# Designing a minibinder for a DUF7793 protein

The target is a DUF7793 domain-containing protein from Bacteroidota, possibly a single domain of it.

Target sequence: MQTEEIKKIETDLFITSINKSGIGQMHFKDNITVDVEEQMEHLNVLKKITDNKPTPFVVTAGEGVTITKEARDNALVIEPLSPICATAVVVQNLAYRIIAEFYIKVQKPKQPYKVFTDKEKAFEWCKQFVKQTA

The starting binder has 88 residues: GKFDFDDDEEAYAVLYDLLEQLAILVENADEKDKKEINEKLKKVAEILKKGGMKEKFKKLKEIFLEFEDLFPSPAEREVFKKEISLLN

Structure prediction before any mutation:
């Protein structure tokens, strides 16, 4: 259940949270542009909210979100530094779904990466990557 | 994946920028235009599945120009058209 959040950090561009099941969510706010500086700041948020523990994340976005070429290129540099251990991207927009397929084919992320149109299915998929029992 | 690339990072960057503009276009479109945009995007996806990069670029330039009149402002149209020309 999404309403069972135990940690939440909101910044100018992102809302980042962890639920009781140990699954993260990051939400890109409306009408933002993500450049390298904002990406690196968010990496610090991710490290803090997860306590550097490997954590699967559901990614959602508002409207009008853009990501610079520099930030897209830098994503490969930050992947090994990130606590994200699996990514479920929730998109219904076909253009962004095509972009997500490019990402998998061209950038070849090392961690599991899957595209969904249903947020609840994305959270369900992420459960398999929460391996620790507290 | 389903898409056939030759690890061409520059083509990915141009295609990303074009698709990002179309994503924003569809977000702002009424339901009739959304249907038209999505039908054309299915053609883009099919073009990306097969062929060499030159053949893909030729077809992609043609289909991307079909979106031109869906942009609400001349400035947005000209930016989009300029980026289409970068597919080489």

The target's site combines a largely hydrophobic helical face (Leu94, Ala95, Tyr96, Ile98, Ile99, Phe102, Tyr103, Val106) with a loop spanning Gly62 to Ile67 and polar neighbours such as Lys69, Arg72, Asn93 and Lys105. The binder meets it with helices 1 and 2.

Every structure and binding effect here is a computed estimate, with nothing measured. Each mutant is compared with the baseline, the best design so far. Mutated residues always belong to the binder.

## Along helix 1

Q: Leucine goes in place of Tyr16, which rests on target Arg72 and Ile99, and asparagine in place of Glu27, which touches target Glu63 and hydrogen-bonds to the Gly64 backbone. How does the mutant compare with the baseline?

A: It is predicted to bind far worse. Leu16 keeps only target Ile99, Asn27 grazes target Asn93, and binder Glu20 lets go of the target loop. Leucine probably cannot replace the broad ring, though either mutation could contribute.

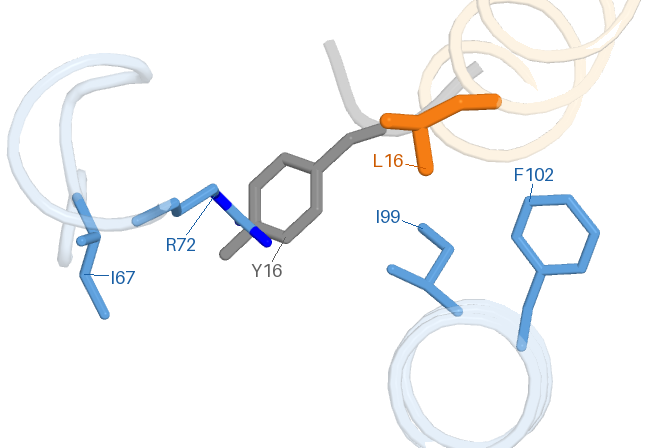
Leucine in place of Tyr16 near target Arg72, Ile99 and Phe102, with the old side chain gray, the new orange and target residues blue. In every panel, a dashed line is a polar contact in that particular model; the text goes by what most predictions agree on, which may be fewer bonds.

Q: Aspartate goes in place of that same Tyr16, and lysine in place of Glu20, which touches target Thr66 and hydrogen-bonds to the Ile67 backbone. Is this the better binder?

A: No, it is predicted to be far worse. The binder shifts, both new residues make only glancing contact, and binder Asp17 loses its salt bridge to target Arg72. Charges likely suit the surface around target Ile99 poorly.

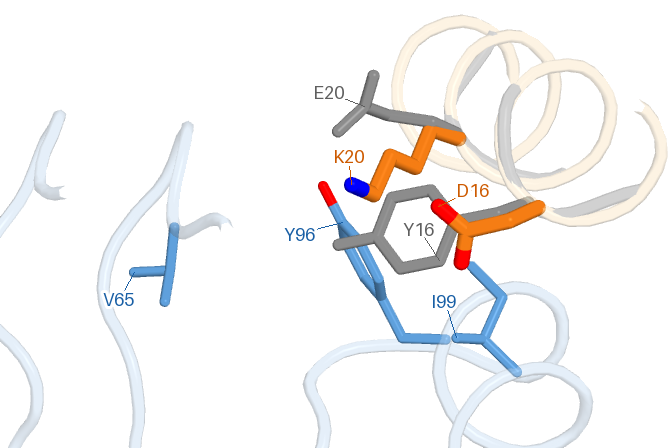
Asp16 and Lys20 near target Tyr96 and Ile99, with the old binder laid onto the new pose.

Q: Histidine goes in place of Phe3, a loop residue without steady contact, and glycine in place of Glu27, beside target Glu63 and Gly64. Is binding worse?

A: No, it is predicted to be about equivalent, and the baseline stays. His3 finds no steady partner and Gly27 only brushes target Asn93, suggesting that the Glu27 side chain is dispensable.

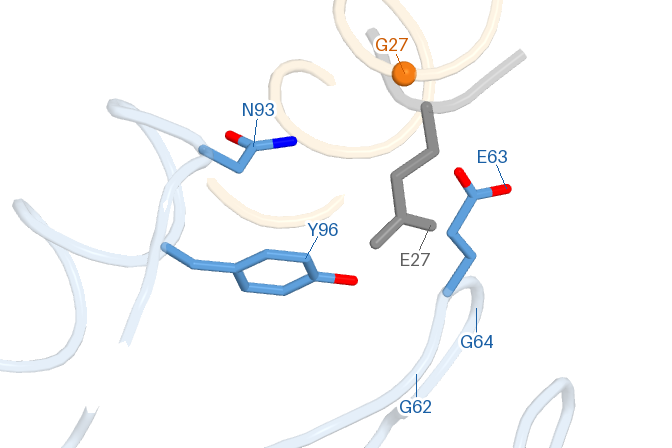
Glycine in place of Glu27 near target Glu63, Gly64 and Asn93.

Q: Isoleucine goes in place of Leu15, which lies against target Phe102, and leucine in place of Lys81, in helix 4 without steady contact. Should I expect binding to change?

A: Yes, predicted binding improves, and this becomes the baseline. Ile15 keeps target Phe102, which binder Tyr16 now also touches, and binder Glu20 gains a salt bridge to target Arg72. Isoleucine may seat the helix better, but an indirect effect of Leu81, still out of contact, is possible.

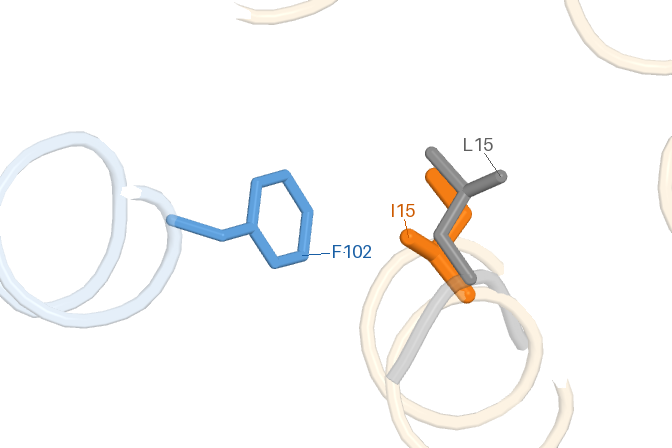
Isoleucine in place of Leu15 beside target Phe102.

## The target loop and its neighbours

Q: Leucine goes back in place of Ile15, on target Phe102, aspartate in place of Glu20, at the target loop and Arg72, and isoleucine in place of Leu41, which helix 2 sets on target Leu94, Ala95 and Ile98. Is this a stronger binder?

A: No, it is predicted to be far weaker, with no reliable placement on the target. Aspartate may fall short of the loop and isoleucine may fit awkwardly, but there are no contacts to judge by.

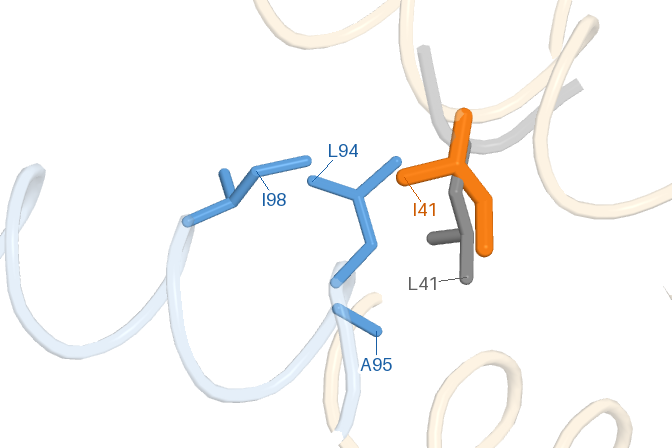
Isoleucine in place of Leu41, with target Leu94, Ala95 and Ile98.

Q: Phenylalanine goes in place of Tyr12, on target Phe102 and Val106, methionine in place of the loop-binding Glu20, and glutamate in place of Ala45, on target Ile98. How does binding compare?

A: It is predicted to be worse. Phe12 keeps both partners and Glu45 adds a salt bridge to target Arg97, but Met20 turns to target Tyr96 and Ile99. Methionine cannot replace the hydrogen bond to the Ile67 backbone, a plausible cost.

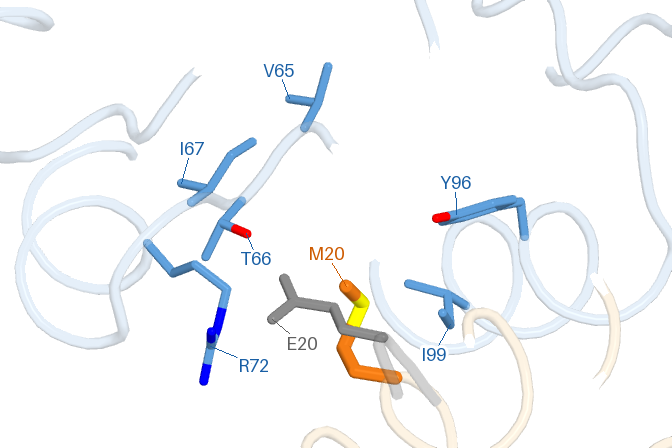
Methionine in place of Glu20 near target Ile67, Tyr96 and Ile99.

Q: Arginine goes in place of the loop-binding Glu20, lysine in place of Ile24, which skims target Gly64 and Thr66, and aspartate in place of Lys50, which has a backbone hydrogen bond with target Lys105. Is this the better binder?

A: No, it is predicted to be worse. Both hydrogen bonds disappear, and Lys24 has no steady contact. Arg20 also brings positive charge near target Arg72, which may be unfavorable.

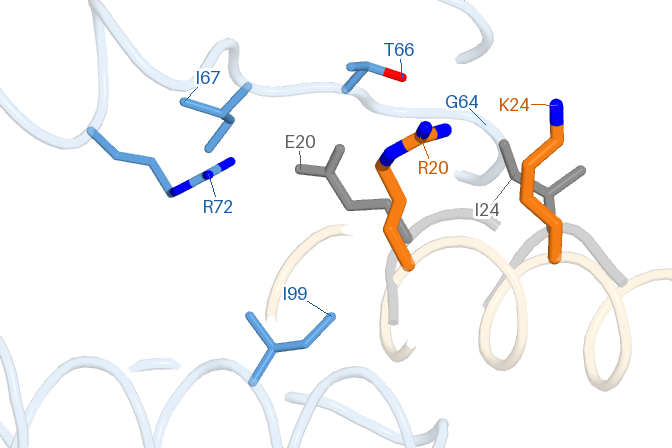
Arg20 and Lys24 near target Gly64, Thr66 and Arg72.

## The patch around target Phe102

Q: Alanine goes in place of Glu9, near target Asp73, phenylalanine in place of Tyr16, on target Arg72, Ile99, Phe102 and Tyr103, and methionine in place of Gln21, without steady contact. Is binding worse?

A: No, predicted binding is about the same, so the baseline stands. Phe16 keeps those partners and adds target Val106, suggesting the hydroxyl is unnecessary. Ala9 removes a like-charge pairing, but binder Lys50 loses its hydrogen bond.

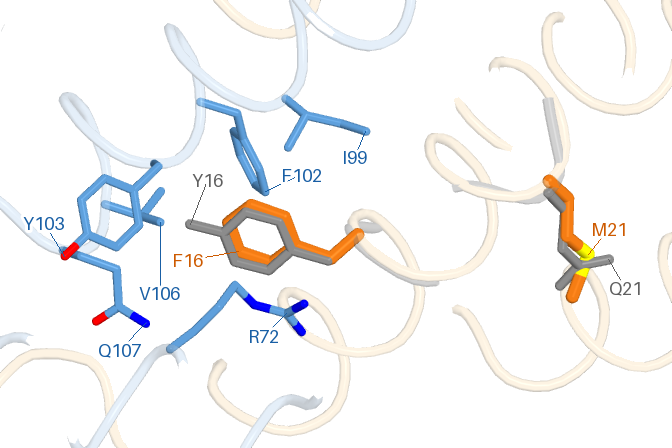
Phe16 and Met21, with target Arg72, Ile99, Phe102 and Val106.

Q: Arginine goes in place of Tyr12, on target Phe102 and Val106, and proline in place of the loop-binding Glu20. Should I expect binding to stay intact?

A: No, it is predicted to worsen. Arg12 forms a salt bridge with target Asp73, but the binder shifts and Pro20 touches only target Ile99. Proline gives up the hydrogen bond to the loop and may distort helix 1.

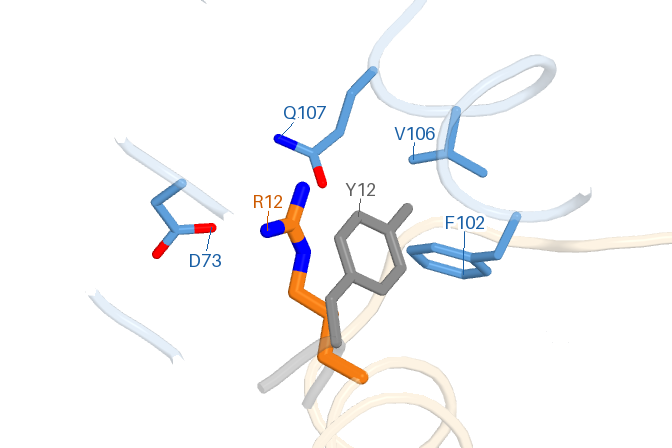
Arginine in place of Tyr12 near target Asp73, Phe102 and Val106.

Q: Alanine goes in place of Tyr16, spanning target Arg72 to Tyr103, with methionines in place of Leu22, which grazes target Ala95, and Leu48, on target Phe102. Is this a stronger binder?

A: No, it is predicted to be far weaker, and no dependable complex emerges. Losing the ring at position 16 is the likeliest cause, although the methionines may contribute.

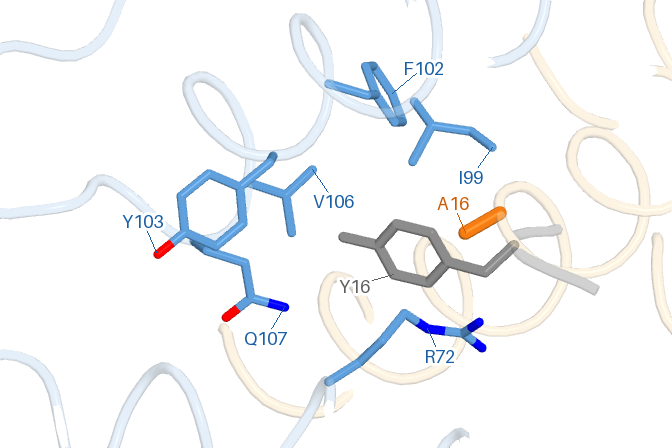
Alanine in place of Tyr16, with target Arg72, Ile99, Phe102 and Tyr103.

Q: Isoleucine goes in place of Asp6, a loop residue without steady contact, asparagine in place of Tyr12, on target Phe102 and Val106, and phenylalanine in place of neighbouring Tyr16. How does binding compare?

A: It is predicted to be better, and all three mutations enter the baseline. Asn12 keeps its partners, Phe16 again adds target Val106, and Ile6 makes no steady contact. Phe16 appeared earlier without a net gain, so its companions may matter, though the contacts do not show how.

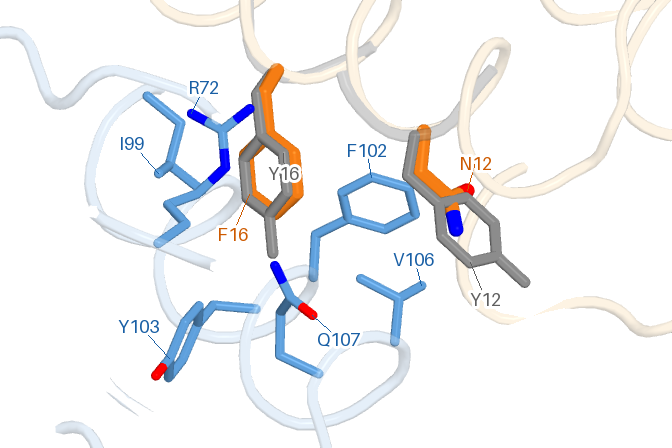
Asn12 and Phe16 near target Phe102, Tyr103 and Val106.

Q: Tryptophans go in place of Glu9, which brushes target Lys69, and Ala23, on target Tyr96, with isoleucine in place of Phe16, amid the hydrophobic patch. Is this the better binder?

A: No, it is predicted to be far worse and has no trustworthy pose. Isoleucine probably cannot cover the ring's footprint, and Trp23 may be too large for an alanine's space.

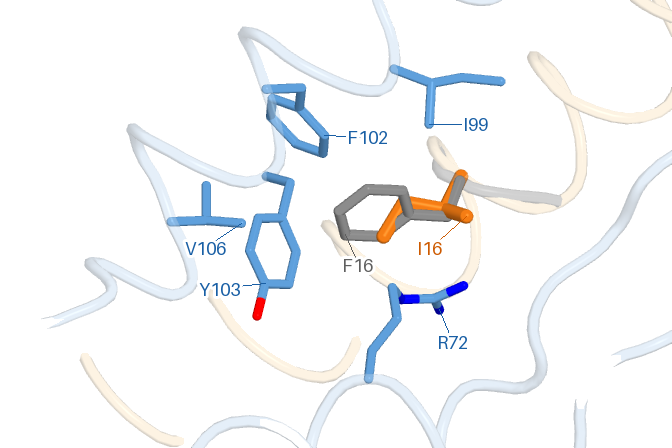
Isoleucine in place of Phe16 near target Ile99 and Phe102, with the mutant laid onto the earlier pose.

## Helix 2 and the loop side of helix 1

Q: Tyrosine goes in place of Glu27, which touches target Glu63 and hydrogen-bonds to Gly64 and Tyr96, and phenylalanine in place of Leu41, on target Leu94, Ala95 and Ile98. Is binding worse?

A: Yes, predicted binding is far worse. Tyr27 keeps target Glu63 but loses the hydrogen bonds, while Phe41 retains its partners. Since glycine was tolerated at position 27, bulk at either position is a likelier cause than the lost bonds.

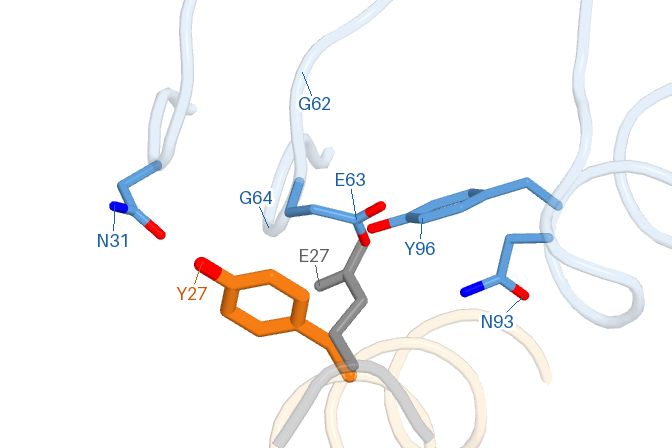
Tyrosine in place of Glu27 near target Glu63, Gly64 and Tyr96.

Q: Arginines go in place of Glu20, hydrogen-bonded to the target Ile67 backbone, and Lys50, with its backbone bond to target Lys105. Should I expect binding to change?

A: Yes, for the worse, according to the prediction. Arg20 still touches target Thr66 and Arg50 grazes Lys105, but both hydrogen bonds vanish. Arginine's side chain cannot accept a hydrogen bond as glutamate does, which may matter at position 20.

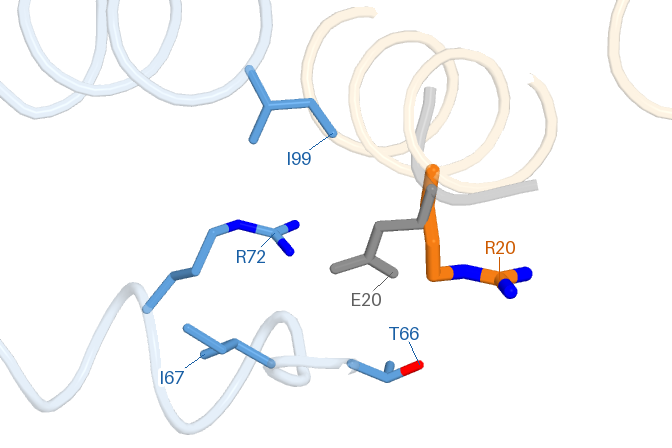
Arginine in place of Glu20 near target Thr66, Ile67 and Arg72.

Q: Tyrosine goes in place of Leu41, on target Leu94, Ala95 and Ile98, and tryptophan in place of Lys50, bonded to target Lys105. Is this a stronger binder?

A: No, it is predicted to be far weaker. Tyr41 keeps the same neighbours, while Trp50 loses the backbone bond. The contacts explain little of so large a drop, but a ring may crowd position 41.

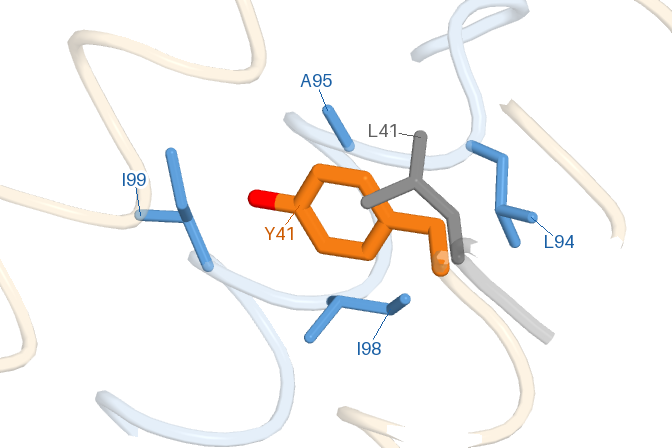
Tyrosine in place of Leu41 against target Leu94, Ala95 and Ile98.

Q: Tryptophan goes in place of Glu27, bonded to target Gly64 and Tyr96, and lysine in place of Leu48, which touches target Phe102 and has a backbone bond with Lys105. How does binding compare?

A: It is predicted to be far worse. Trp27 lies against target Glu63 and Gly64 without hydrogen bonds, and Lys48 only skims target Glu101. Lost hydrophobic cover on Phe102 and crowding at the loop are both plausible.

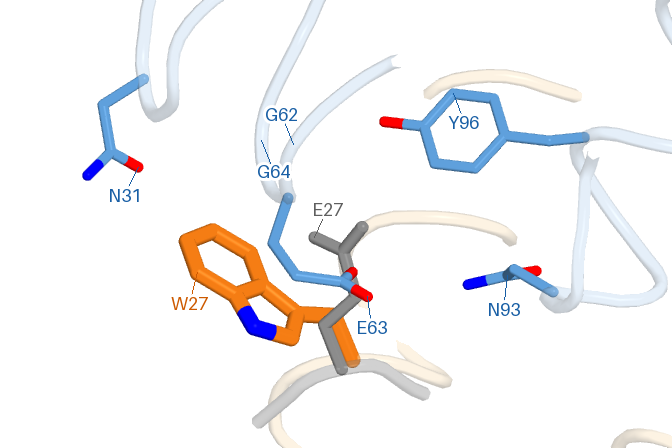
Tryptophan in place of Glu27 near target Glu63, Gly64 and Tyr96.

Q: Glutamine goes in place of Glu20, on target Thr66 and the Ile67 backbone, and threonine in place of Val26, which brushes target Asn93. Is this the better binder?

A: Yes, it is predicted to be better and becomes the baseline. Gln20 keeps both contacts, and Thr26 settles against target Asn93. Glutamine offers glutamate's reach without its charge, and threonine may suit a polar neighbour, so either could help.

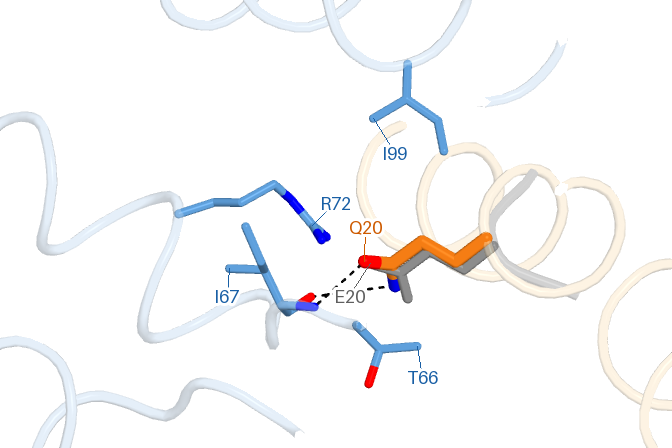
Glutamine in place of Glu20 near target Thr66 and Ile67.

Q: Tryptophan goes in place of Phe5, a loop residue without steady contact, and phenylalanine in place of Leu41, on target Leu94, Ala95 and Ile98. Is binding worse?

A: Yes, it is predicted to be far worse. Trp5 reaches target Phe102 and Phe41 keeps its neighbours, but binder Ala23 loses its backbone hydrogen bond to target Asn93. The ring at position 41 may push the binder off this end of the site.

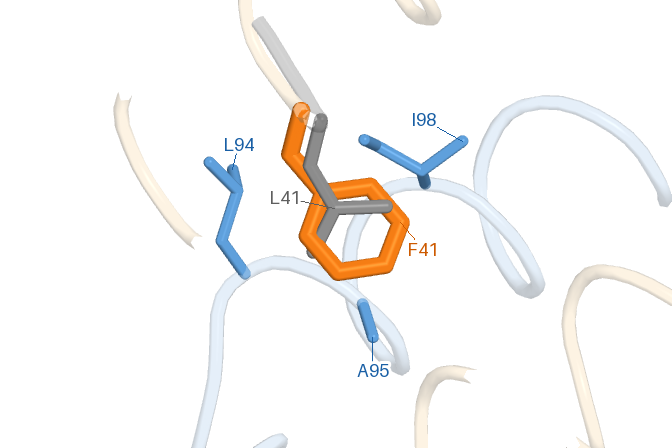
Phenylalanine in place of Leu41 against target Leu94, Ala95 and Ile98.

## The whole interface

The best design carries Ile6, Asn12, Ile15, Phe16, Gln20, Thr26 and Leu81. It has a confidently modelled interface and is predicted to bind far better than the start.

Final sequence: GKFDFIDDEEANAVIFDLLQQLAILTENADEKDKKEINEKLKKVAEILKKGGMKEKFKKLKEIFLEFEDLFPSPAEREVFLKEISLLN

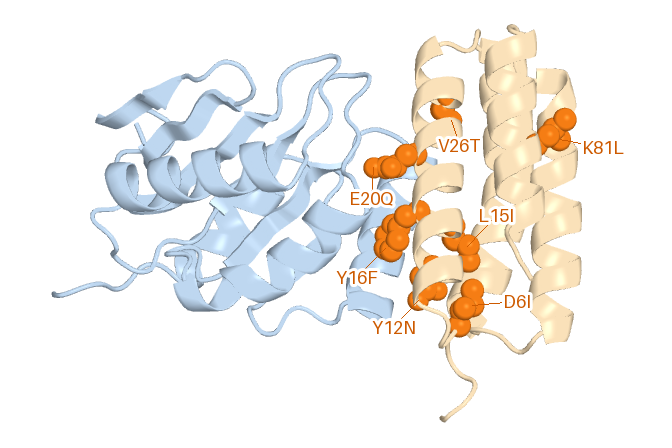
The final complex, with the target pale blue, the binder pale orange and the side chains changed from the start as orange spheres.

Because mutations come in groups, individual preferences remain inferences. The predictions favor an aromatic ring at binder position 16, spread over target Arg72, Ile99, Phe102 and Tyr103, with hydrophobic Ile15, Leu19 and Leu48 covering the surrounding face. Position 12 can manage with asparagine.

At position 20 they favor glutamine or glutamate, both long enough to hydrogen-bond to the target Ile67 backbone. At position 41 they favor leucine against target Leu94, Ala95 and Ile98, with small alanines nearby at 23 and 45 and threonine at 26 beside target Asn93.

They disfavor losing the ring at 16, shortening position 20 or making it positive or nonpolar, putting rings at 27 or 41, and placing a charge at 48. Every mutant that replaces Lys50 also fares worse. New salt bridges at the edges do not appear to make up for disturbing the central contacts.